Client: Which surface of the target does this antibody Fv cover?

Consultant: It covers a mostly helical patch of a putative regulatory protein, where a tryptophan and a tyrosine lie among lysines, an arginine and a few acidic residues. All structures and binding effects here are computed, not measured.

Client: Here are the sequences.

Target: MAINDNINKILRDRDLKAWKLAKEIGVDSGNLYAILRGENKNPTIDTLIKIADYLDITLDELVGR

Starting binder: VH: QVQLQESGPGLVKPSQTLSLTCSFSGFSDPTSGMDVGWIRQPSGKGLEWLAHIYGDGDTNYNPSLKSRLTISKDTSKNQVSLKITSVTAADTAVYFCAHLDSETLTFAYWGQGTLVTVSS VL: DIQMTQSTSSLSASVGDRVTITCRASQSINNMLNWYQQKPGKAVKLLIYYASLLQSGVPSRFSGSGSGTDYTLTISSLQQEDFATYFCQQGYSGTFTFGQGTKLEIK

Computed backbone of the complex, before any changes:
Amino acid sequence: MAINDNINKILRDRDLKAWKLAKEIGVDSGNLYAILRGENKNPTIDTLIKIADYLDITLDELVGR
Amino acid sequence: QVQLQESGPGLVKPSQTLSLTCSFSGFSDPTSGMDVGWIRQPSGKGLEWLAHIYGDGDTNYNPSLKSRLTISKDTSKNQVSLKITSVTAADTAVYFCAHLDSETLTFAYWGQGTLVTVSS
Amino acid sequence: DIQMTQSTSSLSASVGDRVTITCRASQSINNMLNWYQQKPGKAVKLLIYYASLLQSGVPSRFSGSGSGTDYTLTISSLQQEDFATYFCQQGYSGTFTFGQGTKLEIK
Repeated sequence: MAINDNINKILRDRDLKAWKLAKEIGVDSGNLYAILRGENKNPTIDTLIKIADYLDITLDELVGR
Repeated sequence: QVQLQESGPGLVKPSQTLSLTCSFSGFSDPTSGMDVGWIRQPSGKGLEWLAHIYGDGDTNYNPSLKSRLTISKDTSKNQVSLKITSVTAADTAVYFCAHLDSETLTFAYWGQGTLVTVSS
Repeated sequence: DIQMTQSTSSLSASVGDRVTITCRASQSINNMLNWYQQKPGKAVKLLIYYASLLQSGVPSRFSGSGSGTDYTLTISSLQQEDFATYFCQQGYSGTFTFGQGTKLEIK
């Protein structure tokens, strides 16, 4: 499962809005939305760590391995 | 049919507090209609975003004006309000409320605007 | 703050003309760029979002393009009802900003 599909599934399952994720992890909405739309297929490791930490999941879970 | 309408005092004296109300209707989910922002336009000038509030009550403010702004909501009345303290002539503008689409970060539906003049 | 610049404040054209309006951001905004139409006495109307996507109900003669810092709105064959002021707006940051506007007038 691609990173964007996996993150979108987690957001849907938790009823968590994309704008709230961006705000809470301190990234610009445009950066996160590009990831979620599949336009940024190679997010920085720092961004992935922020997402995983906020969601309380492992990086393996985040990337779908 | 989504509709938003601004209500304001028309005329406000300097140093007073400007209070604006946005009434809205036509949203199928009442909580989705609470994503509302305020934008203003001084005569002959551009648009300036002031603040917005989400359905869950979270808010964002224009940093240059943040100390003077308060946005709040009344879910039972389908209303969002904005207060601007310590007004000056620079706050004279047409004030718009608009529905924020949080999926696209657009102002999808706008009210007609209400003119507020700050004059002694 | 991300500054949005519309370098042309006023533009004259005739019905049937192809018209382009430009917008420049002070930094890359990843296509988080929206276009609005404003007419006196009417509600502001969203035309284009995400740089190039047409809002429902907007005529297909409107199109958007661009990337990075440079964006354009195109009207392929200008109609009488298209004389208005057009604003761009960035949705990239949590603090929205608009361009100064471009007024499109009848020649």

Consultant: Binder residues carry HC or LC, for heavy or light chain, and unmarked residues are the target's. Numbering is sequential along each chain. Each step starts from the best design so far, the parent.

Client: LC Tyr92, in CDR-L3, rests against Asp28, Gly30 and Asn31 and hydrogen-bonds to Asn31. Will LC Y92S let the binder engage the target more strongly?

Consultant: Yes, the prediction is stronger binding, and this becomes the parent. Serine gives up those contacts but keeps the backbone hydrogen bonds to Ser29 and Gly30, while LC Asn30 settles against Gly30. A small side chain may ease this close approach.

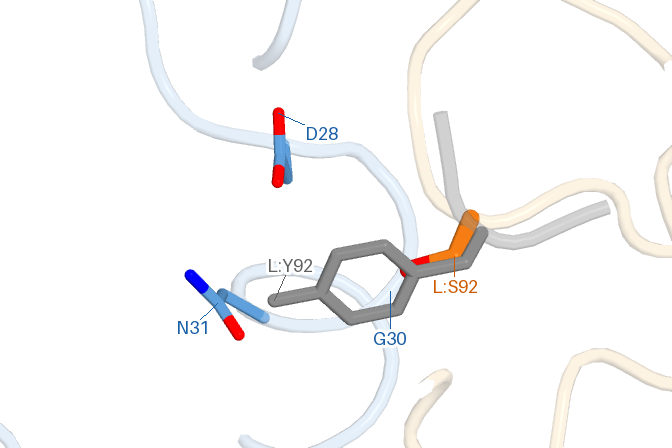
LC Y92S, with the old side chain gray, the new one orange, and target Asp28, Gly30 and Asn31 blue. Only one of the repeated predictions is pictured each time, with dashes for its possible hydrogen bonds; the discussion ignores those that don't recur across predictions.

Client: LC Met32, in CDR-L1, lies against Tyr33. Estimate whether LC M32H improves, impairs or maintains binding.

Consultant: It likely impairs binding severely. No reliable bound arrangement emerges, so the cause is uncertain, but a rigid, polar ring may not fit where flexible methionine does.

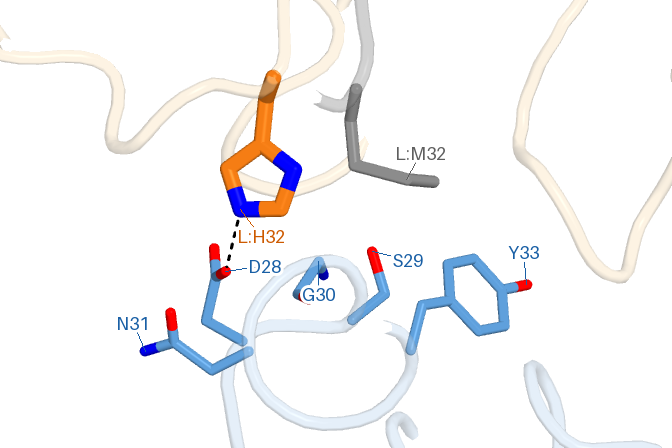
LC M32H near Gly30 and Tyr33.

Client: LC Ser92 holds Ser29 and Gly30 through its backbone. Is the LC S92F variant predicted to bind more strongly?

Consultant: No, it appears to bind more weakly. Phenylalanine keeps those bonds and covers Asp28, Gly30 and Asn31, but LC Asn30 loses Gly30. Like tyrosine, it may crowd this spot.

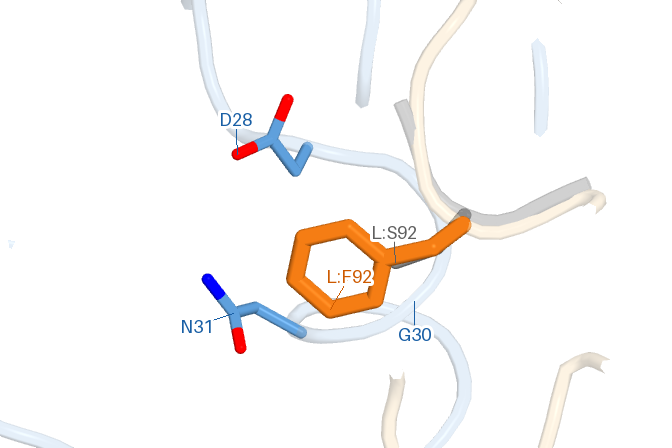
LC S92F beside Asp28, Gly30 and Asn31.

Client: Will LC M32K, replacing the methionine against Tyr33, strengthen binding?

Consultant: No, predicted binding is far weaker, and the binder cannot be placed with confidence. Together with histidine, this suggests that the position needs a nonpolar side chain.

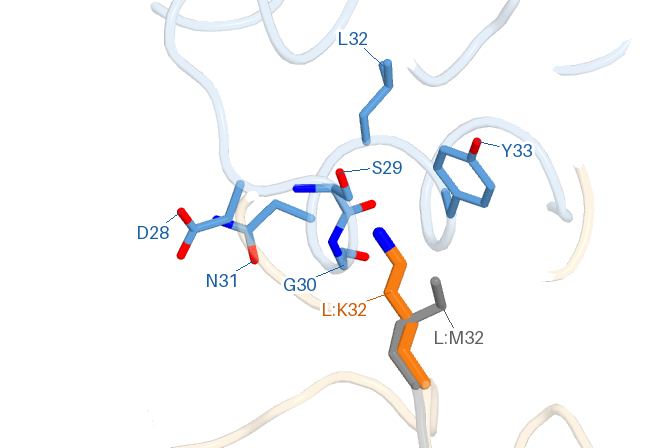
LC M32K laid onto the parent's pose, near Gly30 and Tyr33.

Client: HC Asn60, in CDR-H2, hydrogen-bonds to Lys23. What is your estimate for HC N60T?

Consultant: It likely maintains binding, and the parent stays. Threonine hardly reaches Lys23, so that neutral hydrogen bond seems to add little.

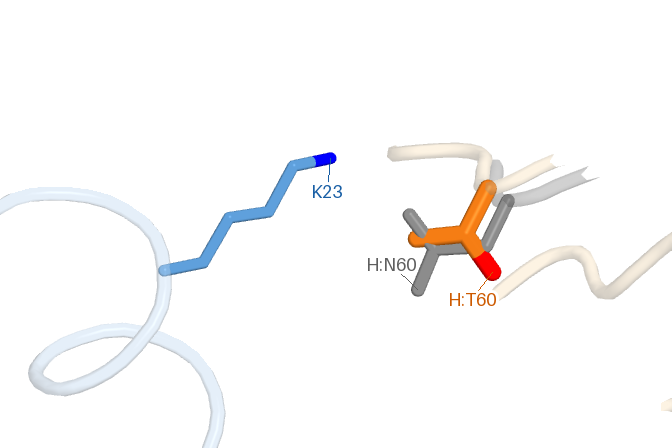
HC N60T beside Lys23.

Client: LC Tyr50, in CDR-L2, contacts Arg37 and Glu39, with a hydrogen bond to the latter. Is LC Y50W predicted to bind more strongly?

Consultant: Yes, it appears stronger and is carried forward. Tryptophan leaves Glu39 and lies against Tyr33 and Arg37. Its broader ring probably makes a better surface for arginine's flat, charged end.

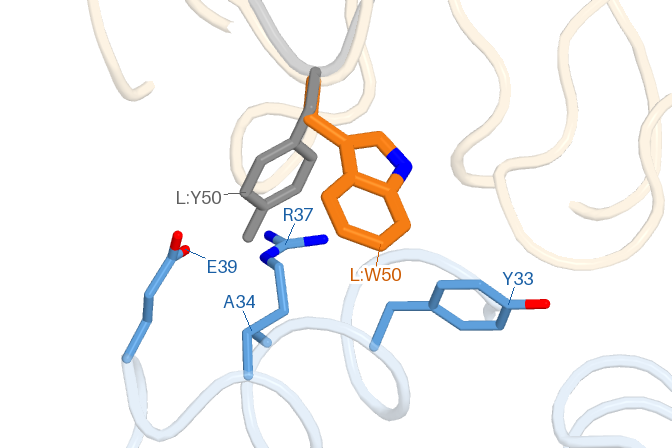
LC Y50W with Tyr33, Arg37 and Glu39.

Client: HC Asp58, in CDR-H2, touches Trp19 and Lys23 and forms salt bridges with Lys20 and Lys23, but sits near the like-charged Glu24. Will HC D58Q tighten binding?

Consultant: No, weaker binding is expected. Glutamine keeps the Trp19 contact and hydrogen-bonds to Lys23, but both salt bridges go. The lost charge, the extra length or both may be responsible.

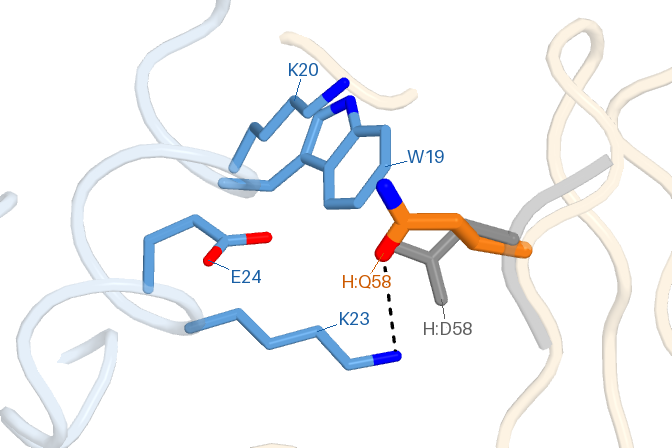
HC D58Q among Trp19, Lys20, Lys23 and Glu24.

Client: Nearby, HC Asp56 leans on Trp19 and pairs with Lys20. Does HC D56Y improve, impair or maintain binding?

Consultant: It likely impairs binding greatly. Tyrosine finds no lasting contact, HC Asp58 stops packing against Lys23, and HC Asn60 loses its hydrogen bond there. The small acid may anchor the whole loop.

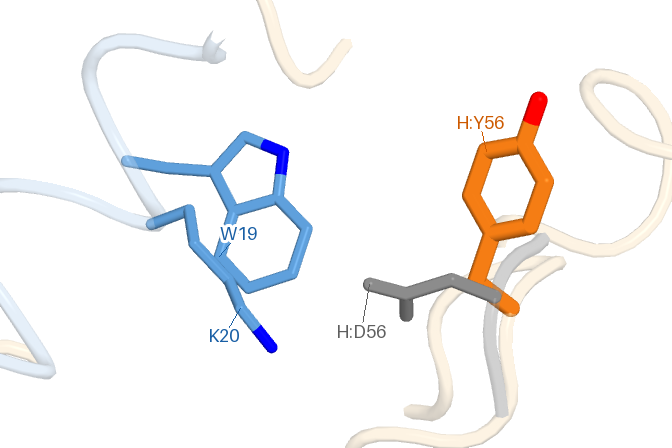
HC D56Y beside Trp19 and Lys20.

Client: HC Leu105, in CDR-H3, presses against Tyr33. Is HC L105V predicted to bind more strongly?

Consultant: No, it appears far weaker. Valine still touches Tyr33, and LC Met32 gains Gly30, but three links disappear: HC Asn60 to Lys23, HC Glu103 to Lys17, and LC Trp50 to Tyr33. The shorter side chain may shift how the binder sits.

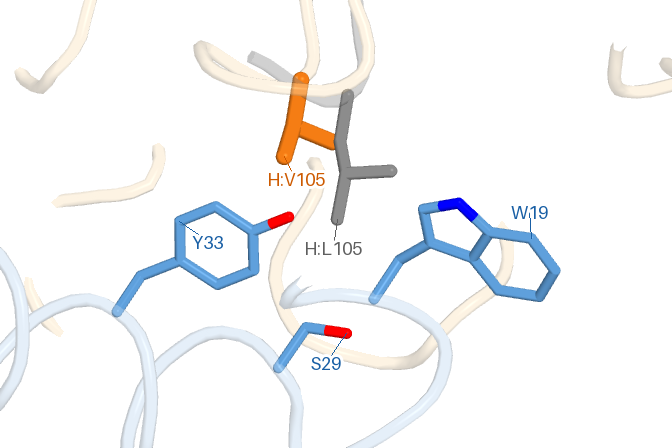
HC L105V with Trp19, Ser29 and Tyr33.

Client: In CDR-H2, HC Tyr54 rests on Trp19, and HC Asn60 hydrogen-bonds to Lys23. Will HC Y54W with HC N60E engage the target more strongly?

Consultant: Yes, modelled binding is stronger, and both join the parent. Tryptophan may cover Trp19 more fully, and glutamate forms a salt bridge with Lys23, though neither can be credited alone. Elsewhere, LC Met32 gains Gly30, while HC Glu103 loses Lys17, LC Asn30 loses Ala34, and LC Trp50 loses Tyr33.

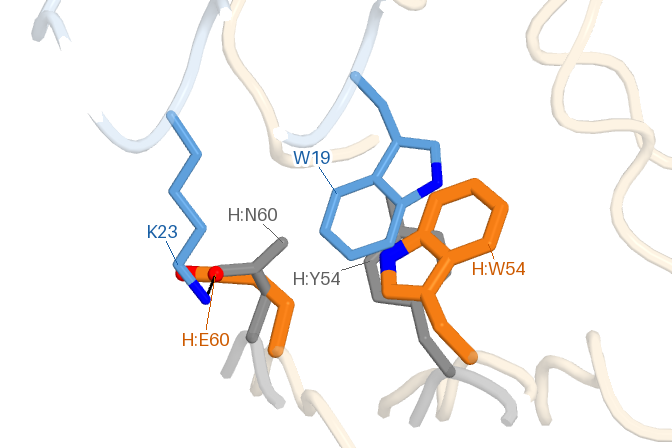
HC Y54W and HC N60E with Trp19 and Lys23.

Client: LC Trp50 now lies against Arg37. How do you rate LC W50Y?

Consultant: It likely impairs binding. Tyrosine regains Glu39, but LC Asn30 loses its backbone hydrogen bond to Arg37, and LC Met32 leaves Gly30. The larger ring again seems worth more than the bond to Glu39.

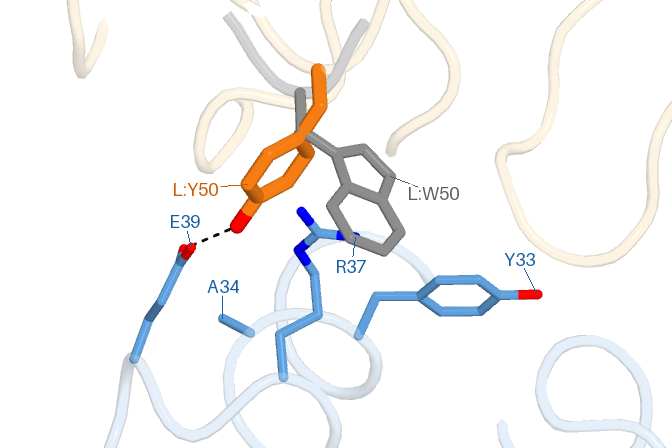
LC W50Y with Tyr33, Arg37 and Glu39.

Client: HC Trp54 sits against Trp19. Is HC W54L predicted to bind more strongly?

Consultant: No, it appears much weaker. Leucine still meets Trp19, but HC Asp56 no longer does, and new LC contacts with Asn31, Tyr33 and Ala34 do not compensate. Trp19 probably needs a broad aromatic partner.

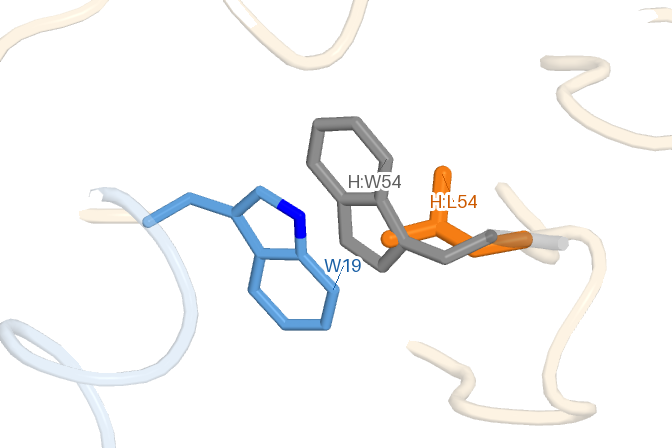
HC W54L beside Trp19.

Client: HC Asp58 bridges Lys20 and Lys23, and LC Ser92 bonds backbone to backbone with Ser29 and Gly30. Will HC D58L with LC S92T strengthen binding?

Consultant: No, computed binding is far weaker. Leucine touches Trp19 and Lys23 without salt bridges, while threonine trades the backbone pairing for hydrogen bonds to Asp28 and the Gly30 backbone. Either substitution, or both, could explain the drop.

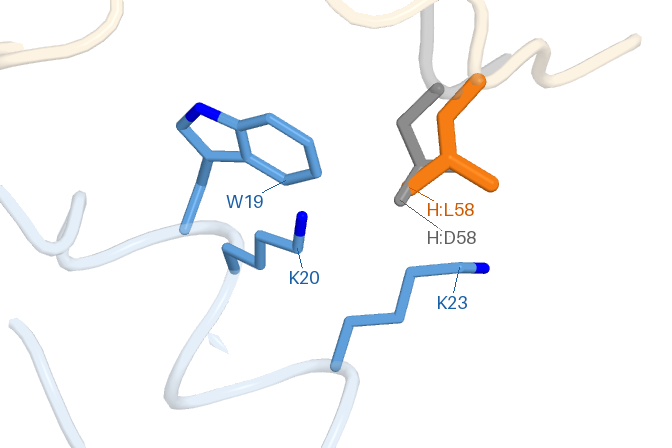
HC D58L with Trp19, Lys20 and Lys23.

Client: Estimate the effect of HC D58N, replacing that same lysine-paired aspartate.

Consultant: It likely maintains binding, and the parent keeps aspartate. Asparagine touches Trp19 and hydrogen-bonds to Lys23 just as glutamine does, so contacts do not explain their difference. Its shorter length may fit better, or HC Glu60 may now make this charge dispensable.

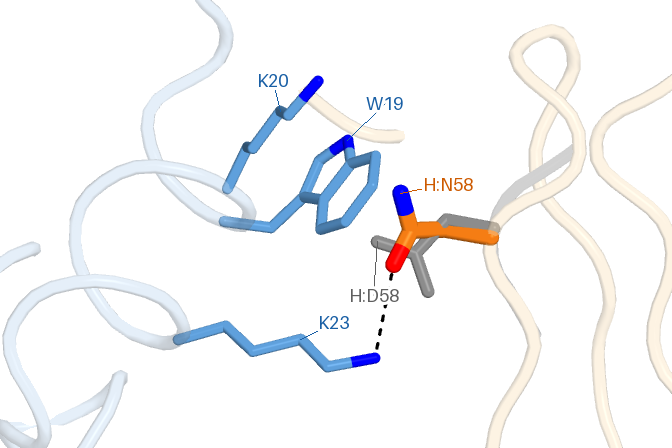
HC D58N with Trp19, Lys20 and Lys23.

Client: HC Glu103, in CDR-H3, only grazes Lys17 and Tyr33. Is HC E103K predicted to bind more strongly?

Consultant: No, it appears comparable and is not kept. Lysine merely brushes Tyr33, so the position is probably too peripheral for its charge to matter much.

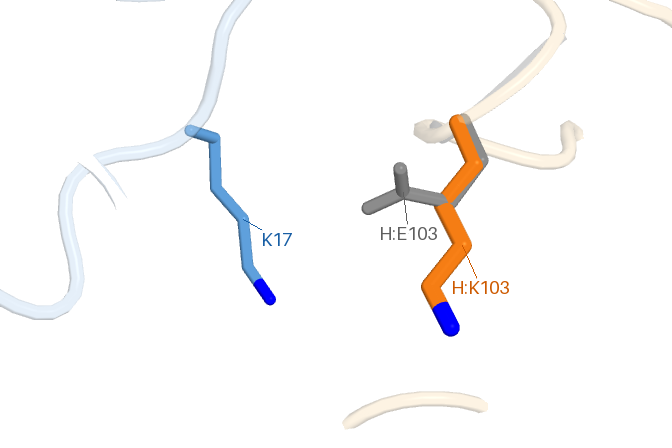
HC E103K near Lys17.

Client: LC Asn30, in CDR-L1, touches Gly30 and makes a backbone hydrogen bond to Arg37. Will LC N30P give a stronger hold?

Consultant: No, predicted binding is about the same, so the parent stands. Proline keeps both interactions and adds contact with Asn31, which suggests that the asparagine side chain is not essential.

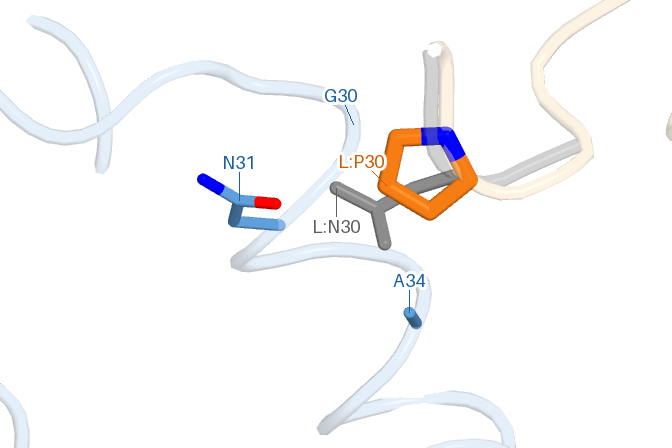
LC N30P with Gly30, Asn31 and Ala34.

Client: Which design ranks best overall?

Consultant: It carries LC Y92S, LC Y50W, HC Y54W and HC N60E. Its predicted binding is far better than the starting design's, and its interface is confidently modelled.

Final binder: VH: QVQLQESGPGLVKPSQTLSLTCSFSGFSDPTSGMDVGWIRQPSGKGLEWLAHIWGDGDTEYNPSLKSRLTISKDTSKNQVSLKITSVTAADTAVYFCAHLDSETLTFAYWGQGTLVTVSS VL: DIQMTQSTSSLSASVGDRVTITCRASQSINNMLNWYQQKPGKAVKLLIYWASLLQSGVPSRFSGSGSGTDYTLTISSLQQEDFATYFCQQGSSGTFTFGQGTKLEIK

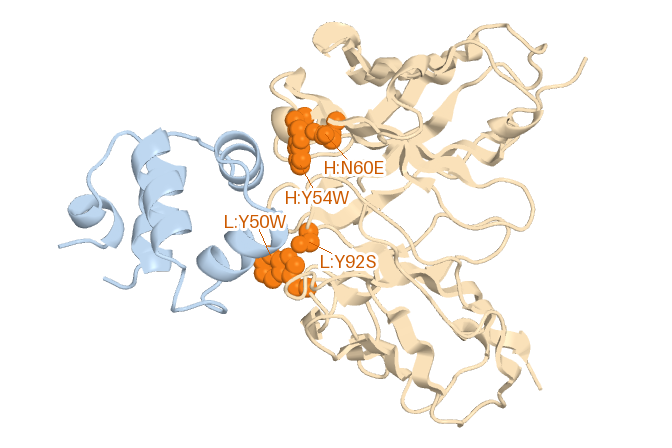
The final complex, with the target pale blue, the binder pale orange, and side chains that differ from the start as orange spheres.

Client: What does this target want from a binder?

Consultant: Around Trp19, Lys20 and Lys23, the predictions favor an aromatic ring with acids alongside: HC Trp54 together with HC Glu60, plus HC Asp56 and a short aspartate or asparagine at HC position 58. At Tyr33 they favor nonpolar HC Leu105 and LC Met32, and at Arg37 the broad ring of LC Trp50. Small LC Ser92 suits the backbone pairing with Ser29 and Gly30, while HC position 103 and LC position 30 appear more tolerant.

The predictions argue against aromatic bulk at LC position 92 or HC position 56, polar or charged residues at LC position 32, glutamine at HC position 58, and smaller aliphatic replacements at HC positions 54 and 105.